Binder mutations against UniProt Q9BQP7

The target is the protein with UniProt accession Q9BQP7.

Target sequence: VPQNWFPIFNPERSDKPNASDPSVPLKIPLQRNVIPSVTRVLQQTMTKQQVFLLERWKQRMILELGEDGFKEYTSNVFLQGKRFHEALESILSPQETLKERDENLLKSGYIESVQHILKDVSGVRALESAVQHETLNYIGLLDCVAEYQGKLCVIDWKTSEKPKPFIQSTFDNPLQVVAYMGAMNHDTNYSFQVQCGLIVVAYKDGSPAHPHFMDAELCSQYWTKWLLRLEEYTEKKKNQ

Starting binder: DLEEKIRRLEEIIRKLEEAVKLFEEGKIEEAKKILEEVLRELEELIKETDDPYVLKLLDYAMLLAEFALDAAKRGDLEEAIQILKWAIEILEDAVEEVKKLEEK

Predicted starting complex, target first:
Amino acid sequence: VPQNWFPIFNPERSDKPNASDPSVPLKIPLQRNVIPSVTRVLQQTMTKQQVFLLERWKQRMILELGEDGFKEYTSNVFLQGKRFHEALESILSPQETLKERDENLLKSGYIESVQHILKDVSGVRALESAVQHETLNYIGLLDCVAEYQGKLCVIDWKTSEKPKPFIQSTFDNPLQVVAYMGAMNHDTNYSFQVQCGLIVVAYKDGSPAHPHFMDAELCSQYWTKWLLRLEEYTEKKKNQ
Amino acid sequence: DLEEKIRRLEEIIRKLEEAVKLFEEGKIEEAKKILEEVLRELEELIKETDDPYVLKLLDYAMLLAEFALDAAKRGDLEEAIQILKWAIEILEDAVEEVKKLEEK
């Protein structure tokens, strides 16, 4: 049990947003500050074993693509993920007229891949919205809060090419979701809480995306693991 | 200023290359001192960088430099050198990415 344990859920908050219809999803701006982001905590607490596996994968890719080809590959993968998130925000936002002029953003295999998931998404409450955990001192930018098949979820969108890097697809995705959830549930910018998570893995070739649903019990289990990673990060930075 | 960031990254790369040579020459304490300087300089660059991809590269390079310093403290110099070479490759990628931002 982490020494700085803190609950993921807030018993003083409703599990349901107010009955009044939110006309625009929340988009709390992300402020740069000195406290760490979820993604930095997770990257800075990678184990040596994980780094060596990543470097071995890198060497195999370099054999296939060449060094310059691999550099462009990784840069392009990051860019594709960014554009995918931008496209989803545009699709899910009632203000999409501001983004309709960028039709190339909407043309991708990744967007095709998630179409069957989007049919089950409704009641969007937040998009690309900042969360802060003032007690545990971390920030994040969550992708989406919406109902999926009737359950309010923190939804995280992931891109994957085929074949997928094993480490990226299974490594920290659940920790990222619960970290955002726990921060949101205790952030004064939000008036409700969320107890479920959803990870959606989209594919470049348009193949049907894989949803991974996380109920409240599973979220609590991963929350404990997130707290351990955050504790490790904090101890690491004290010894600098 | 992107041109200044490129200059600082290139200096860090030169310091890491010097550390590799010092490790190969058995000058372990001098090499460790350079690594400690590099870690401080990387943290300052991270605080000044807004681009998410460059940040990802810099964070990873910093992690590698930390693992290399730890390996050197354990006396595993072959491991330290290997990890530093990986860190140099990542920082070279970061320089190229910053140059792309400058061209816009």
């Amino acid at each position: 049990v982490p020494q700085n344990w803190f609950p993921i859920f807030n018993p003083e908050r409703s599990d349901k947003p107010n009955a009044s219809d939110p006309s625009v999803p929340l988009k709390i701006p992300l402020q740069r500050n000195v406290i760490p982001s979820v993604t930095r905590v997770l990257q800075q607490t990678m184990t040596k074993q994980q780094v060596f596996l990543l470097e071995r994968w890198k060497q195999r890719m370099i054999l296939e693509l060449g060094e310059d080809g691999f550099k462009e590959y990784t840069s392009n993968v990051f860019l594709q993920g960014k554009r995918f998130h931008e496209a989803l925000e545009s699709i899910l936002s009632p203000q999409e007229t501001l983004k309709e002029r960028d039709e190339n953003l909407l043309k991708s295999g990744y967007i095709e891949s998630v179409q069957h998931i989007l049919k089950d998404v409704s009641g969007v409450r937040a998009l690309e919205s900042a969360v802060q955990h003032e007690t545990l001192n971390y920030i994040g930018l969550l992708d989406c809060v919406a109902e999926y098949q009737g359950k309010l979820c923190v939804i995280d969108w992931k891109t994957s090419e085929k074949p997928k890097p094993f480490i990226q697809s299974t490594f920290d995705n659940p920790l990222q979701v619960v970290a955002y959830m726990g921060a949101m549930n205790h952030d004064t910018n939000y008036s409700f809480q969320v107890q479920c998570g959803l990870i959606v893995v989209a594919y470049k070739d348009g193949s049907p995306a894989h949803p991974h649903f996380m109920d409240a019990e599973l979220c609590s289990q991963y929350w404990t693991k997130w707290l351990l990673r955050l504790e490790e990060y904090t101890e690491k930075k004290k010894n600098q | 200023d992107l041109e200044e960031k490129i200059r600082r990254l290139e200096e860090i790369i030169r310091k890491l290359e010097e550390a590799v040579k010092l490790f190969e020459e058995g000058k372990i304490e001098e090499a460790k001192k350079i690594l400690e300087e590099v870690l401080r300089e990387l943290e300052e660059l991270i605080k000044e960088t807004d681009d998410p991809y460059v940040l990802k590269l810099l964070d990873y390079a910093m992690l590698l430099a930390e693992f290399a310093l730890d390996a050197a403290k354990r006396g595993d110099l072959e491991e330290a050198i290997q990890i530093l070479k990986w860190a140099i490759e990542i920082l070279e990628d970061a320089v190229e990415e910053v140059k792309k931002l400058e061209e816009k």

None of these binders has been made or tested, and all structures and binding effects are computed predictions.

What does K56N do to the starting binder, whose Lys56 rests against target Phe78 and makes a backbone hydrogen bond with target Gln43? Predicted affinity is lower, so the starting design remains the current lead. Asn56 adds a hydrogen bond to Gln43 but leaves Phe78, and binder Glu43 and Asp50 lose their salt bridges. Asparagine may be too short and polar to cover the aromatic ring.

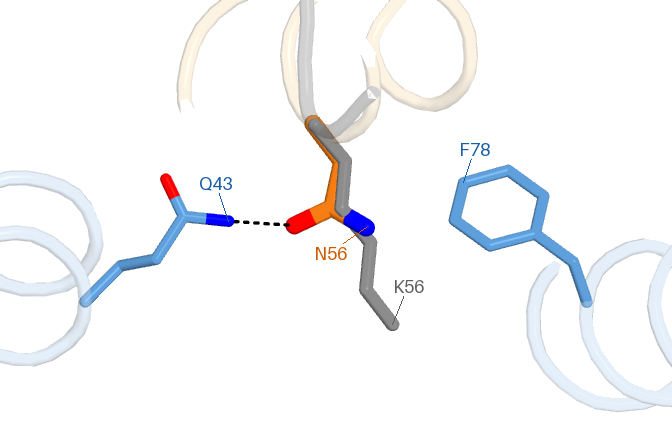
K56N beside target Gln43 and Phe78, with the old side chain in gray, the new one in orange and target residues in blue. Here and below, any dashes link polar atoms that lie close in one sampled model; the text counts only contacts that most of the models share.

Binder Trp86 lies against target Phe52 and Glu55, so how does W86Y fare? It is predicted to diminish binding sharply and is set aside. The model finds no reliable placement for the binder, which leaves no new contacts to interpret. Tyrosine, though aromatic, probably cannot replace the broad surface of tryptophan.

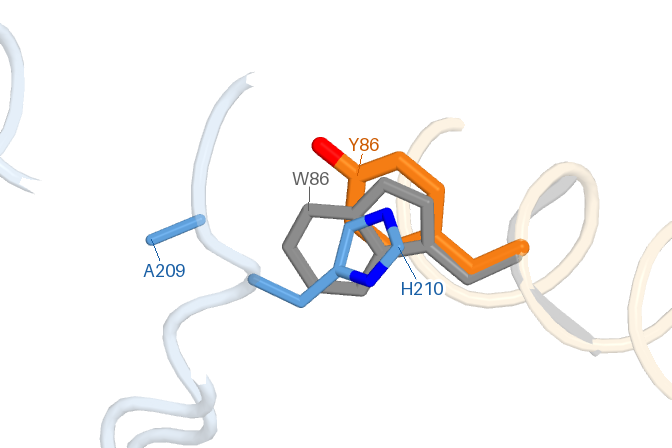
W86Y with target Ala209 and His210, the old binder overlaid on the new pose.

What happens with I83F, at a binder isoleucine that touches target Phe52? Predicted affinity is higher, and this variant becomes the current lead. Phe83 keeps that contact and also reaches target Lys48, while binder Glu79 shifts its packing from Phe52 to Lys48. The larger ring likely suits both the aromatic neighbor and the lysine's hydrocarbon stem.

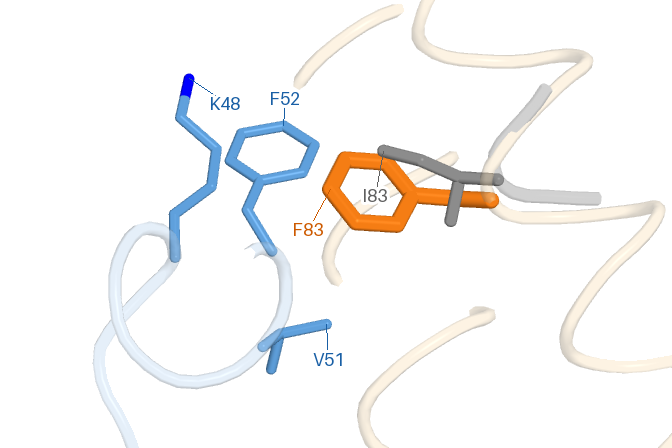
I83F with target Lys48, Val51 and Phe52.

How does Y53V play out, given that binder Tyr53 hydrogen-bonds to target Thr74 and the Ser75 backbone and leans on Ser75 and Phe78? The mutation is predicted to be severely damaging and is dropped. No trustworthy bound arrangement emerges. Valine has neither the ring nor the hydroxyl, so it presumably cannot span this patch.

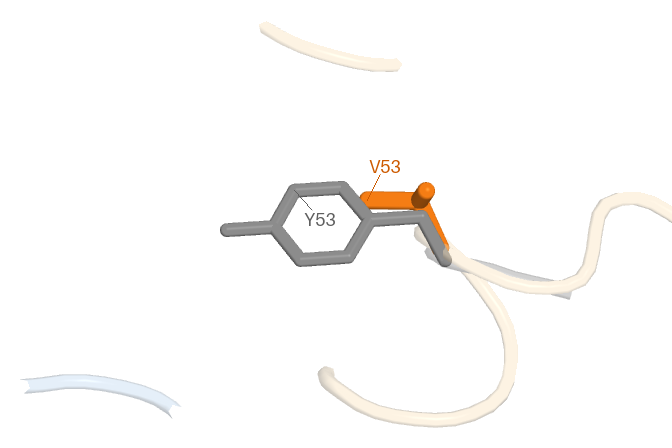
Y53V, with the old binder superimposed on the new pose.

What if K56H and M62Q come together, changing the binder lysine beside target Gln43 and Phe78 and a methionine that only grazes target Arg40, Gln44 and Lys237? The pair is predicted to be tolerated, with no clear gain, and is not kept. His56 retains the lysine's contacts and adds a hydrogen bond to Gln43, and Gln62 hydrogen-bonds to Arg40, but binder Leu63 and Glu89 lose contacts. Unlike asparagine, histidine still meets Phe78, hinting that this packing matters, though the paired mutation blurs the comparison.

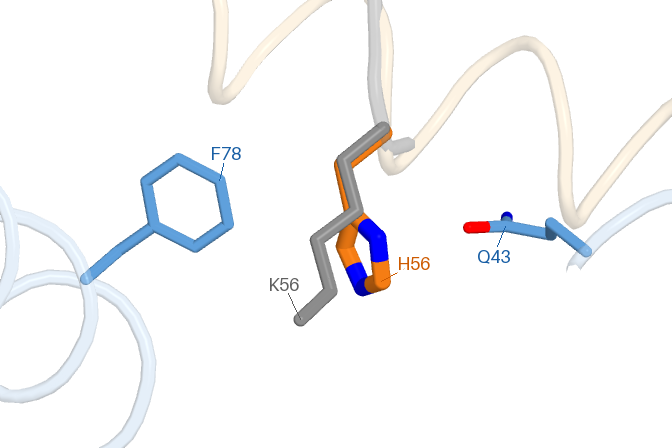
K56H with target Gln43 and Phe78.

Binder Leu63 nestles against target Gln44 and Met46, while binder Glu96 has no consistent partner, so what follows from L63H with E96D? Together they are expected to hurt binding greatly, and the current lead stands. The complex cannot be modelled with confidence. A polar ring in leucine's packing site is the likelier cause, but neither mutation is tried alone.

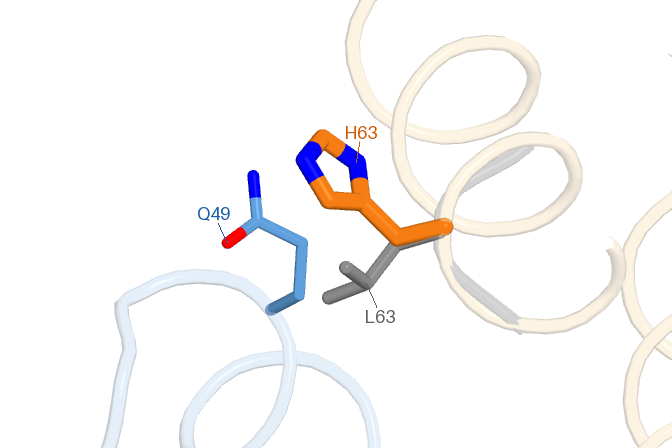
L63H with target Gln49, the old binder overlaid on the new pose.

What comes of M62E with I90Y, where binder Met62 skims target Arg40, Gln44 and Lys237 and binder Ile90 scarcely reaches target Lys58? This combination is predicted to boost binding, and both mutations join I83F in the current lead. Glu62 forms salt bridges with Arg40 and Lys237, while Tyr90 lies against target Glu55 and Lys58 and hydrogen-bonds to both. Matching charge and longer reach could each contribute, and this trial cannot divide the credit.

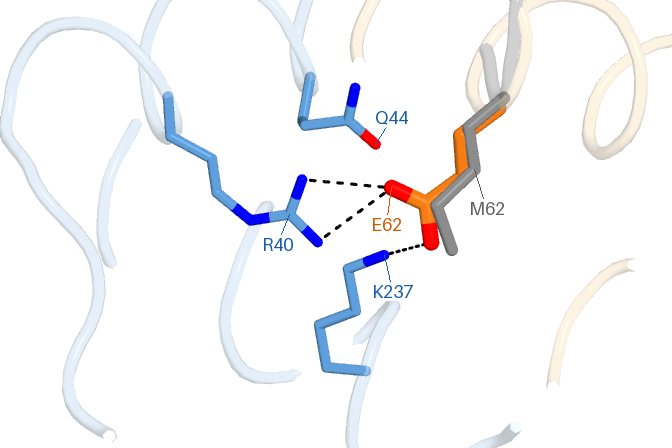
M62E with target Arg40, Gln44 and Lys237.

Binder Asp93 forms a salt bridge with target Lys71, so what is the effect of D93M? Predicted affinity is about the same, and the current lead keeps its aspartate. Met93 packs against Lys71, and binder Glu97 gains a hydrogen bond to target Ser75. These contacts may roughly repay the lost charge pair.

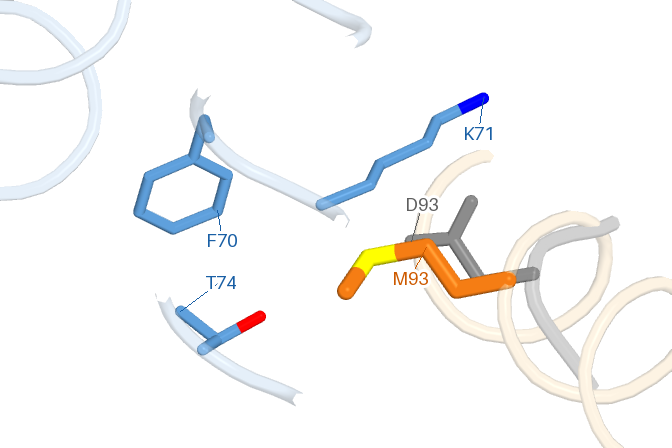
D93M with target Phe70, Lys71 and Thr74.

What about E66Y, at a binder glutamate that pairs with target Lys236 and Lys237 and hydrogen-bonds to target Gln240? Predicted affinity is far lower, and the mutation is discarded. The binder's position becomes uncertain in the model. The adjacent lysines probably favor a negative charge, which tyrosine does not supply.

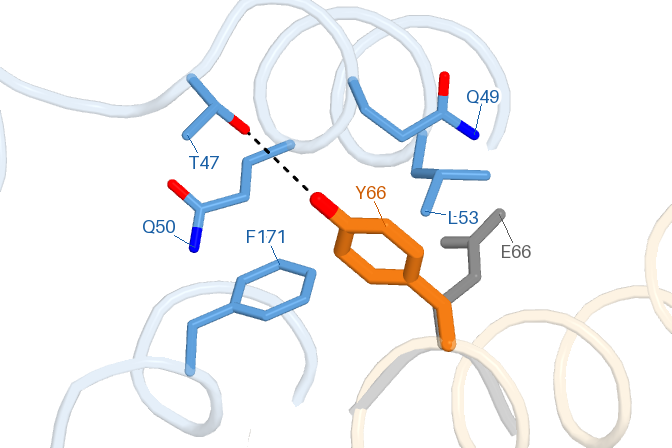
E66Y with target Thr47, Gln49, Gln50, Leu53 and Phe171, the old binder superimposed on the new pose.

How does D93F compare with the current lead, in which Asp93 still pairs with target Lys71? It is predicted to be tolerated without clear benefit and is not carried forward. Phe93 touches target Phe70 as well as Lys71, and binder Glu96 also meets Lys71, while binder Leu63 slips from target Gln44. Again, added packing seems only to balance what is lost.

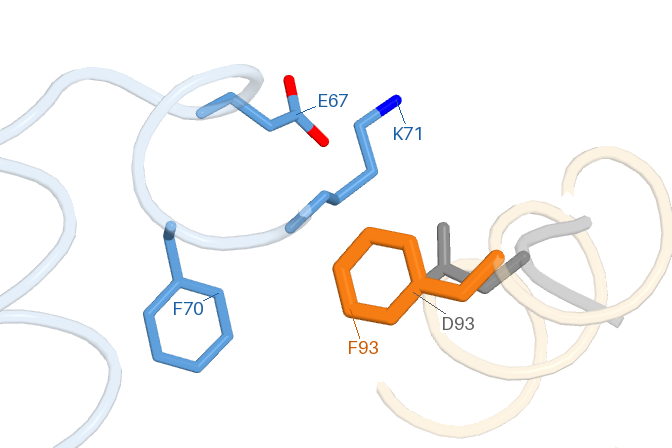
D93F with target Glu67, Phe70 and Lys71.

And what does D93W do in place of that same salt bridge to target Lys71? It is predicted to be slightly advantageous and enters the current lead. Trp93 spreads across target Phe70, Lys71 and Thr74. Nearby, binder Tyr53 trades its hydrogen bond to Thr74 for packing and gains one to the backbone of target Ser75. Tryptophan's wider coverage may explain the small gain that methionine and phenylalanine do not deliver.

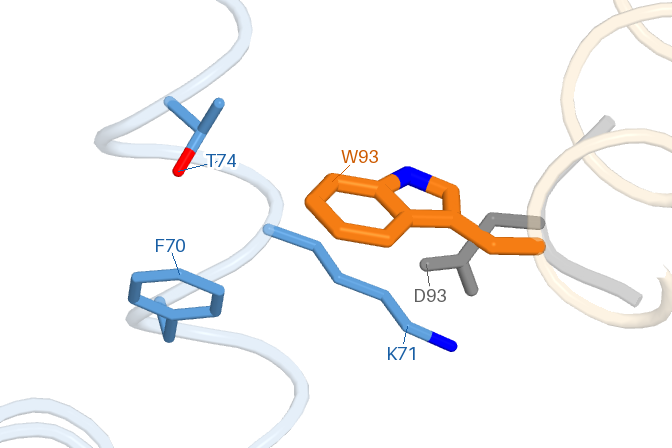
D93W with target Phe70, Lys71 and Thr74.

With binder Glu62 bridging target Arg40 and Lys237, what does E62Y change? Predicted binding is essentially unchanged, so Glu62 stays. Tyr62 hydrogen-bonds to target Gln240 instead, while binder Glu43 loses its salt bridges and binder Glu66 loses its link to Lys237. The contacts do not explain why these losses cost so little, but an acid appears optional at position 62.

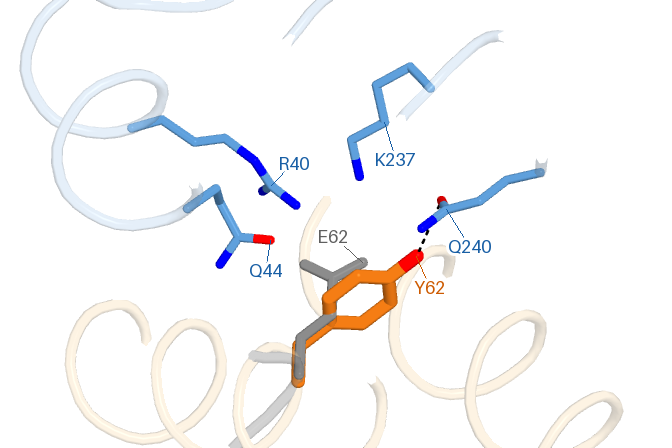
E62Y with target Arg40, Gln44, Lys237 and Gln240.

What results from T49Q, in a binder loop where Thr49 makes a backbone hydrogen bond with target Arg32? It is expected neither to help nor to hurt appreciably, and is left out. Gln49 only brushes Arg32, and the losses elsewhere include the salt bridge from binder Asp50 to that arginine. These loop contacts may contribute little.

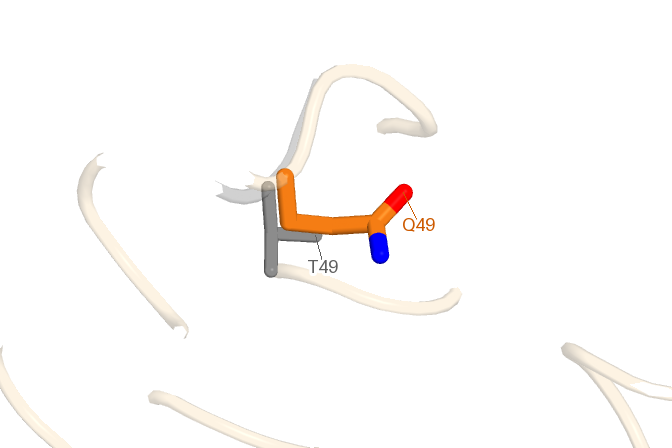
Close-up of T49Q on the binder.

Binder Tyr60 sits against target Met46, Val51 and Leu54 and hydrogen-bonds to target Glu55, so how does Y60F fare? Predicted affinity stays about level, and the current lead retains tyrosine. Phe60 loses the hydrogen bond but keeps the nonpolar contacts and adds target Gln43, amid scattered gains and losses elsewhere. The ring seems to matter more than its hydroxyl.

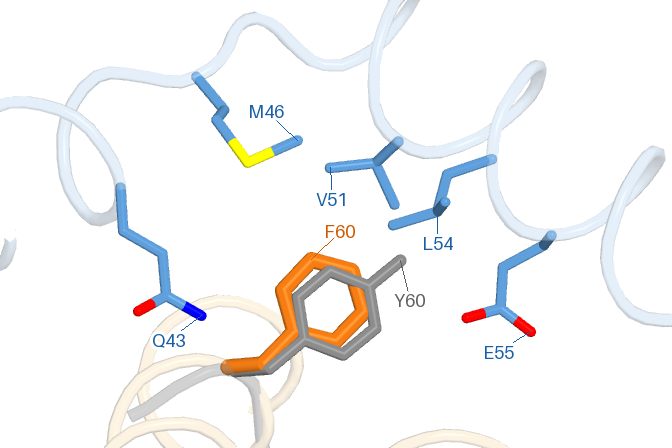
Y60F with target Gln43, Met46, Val51, Leu54 and Glu55.

The best design of the series carries M62E, I83F, I90Y and D93W. Its interface is modelled with confidence, and its predicted affinity is far higher than that of the starting binder.

Final binder: DLEEKIRRLEEIIRKLEEAVKLFEEGKIEEAKKILEEVLRELEELIKETDDPYVLKLLDYAELLAEFALDAAKRGDLEEAIQFLKWAIEYLEWAVEEVKKLEEK

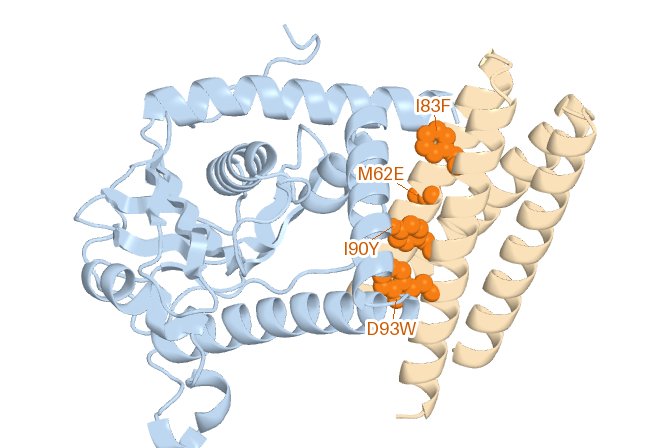
The whole final complex, with the target in pale blue, the binder in pale orange and the side chains that differ from the start as orange spheres.

Against this target, the predictions favor broad aromatic side chains on the binder's third and fourth helices. Binder Tyr53 covers target Thr74, Ser75 and Phe78, and binder Phe83 and Trp86 share target Phe52. Binder Trp93 adds a slight advantage beside target Phe70 and Lys71, and either tyrosine or phenylalanine serves at binder position 60. Binder Tyr90 fits against target Glu55 and Lys58, although its benefit is seen only jointly with M62E.

The predictions also favor an acid at binder position 66, facing target Lys236 and Lys237, probably a nonpolar residue such as leucine at 63, and a side chain at 56 that reaches target Phe78. Binder positions 49, 62 and 93 are more forgiving. The changes to avoid in the binder are shrinking the aromatics at 53 or 86, replacing the acid at 66 with tyrosine, placing asparagine at 56 and, less certainly, introducing histidine at 63.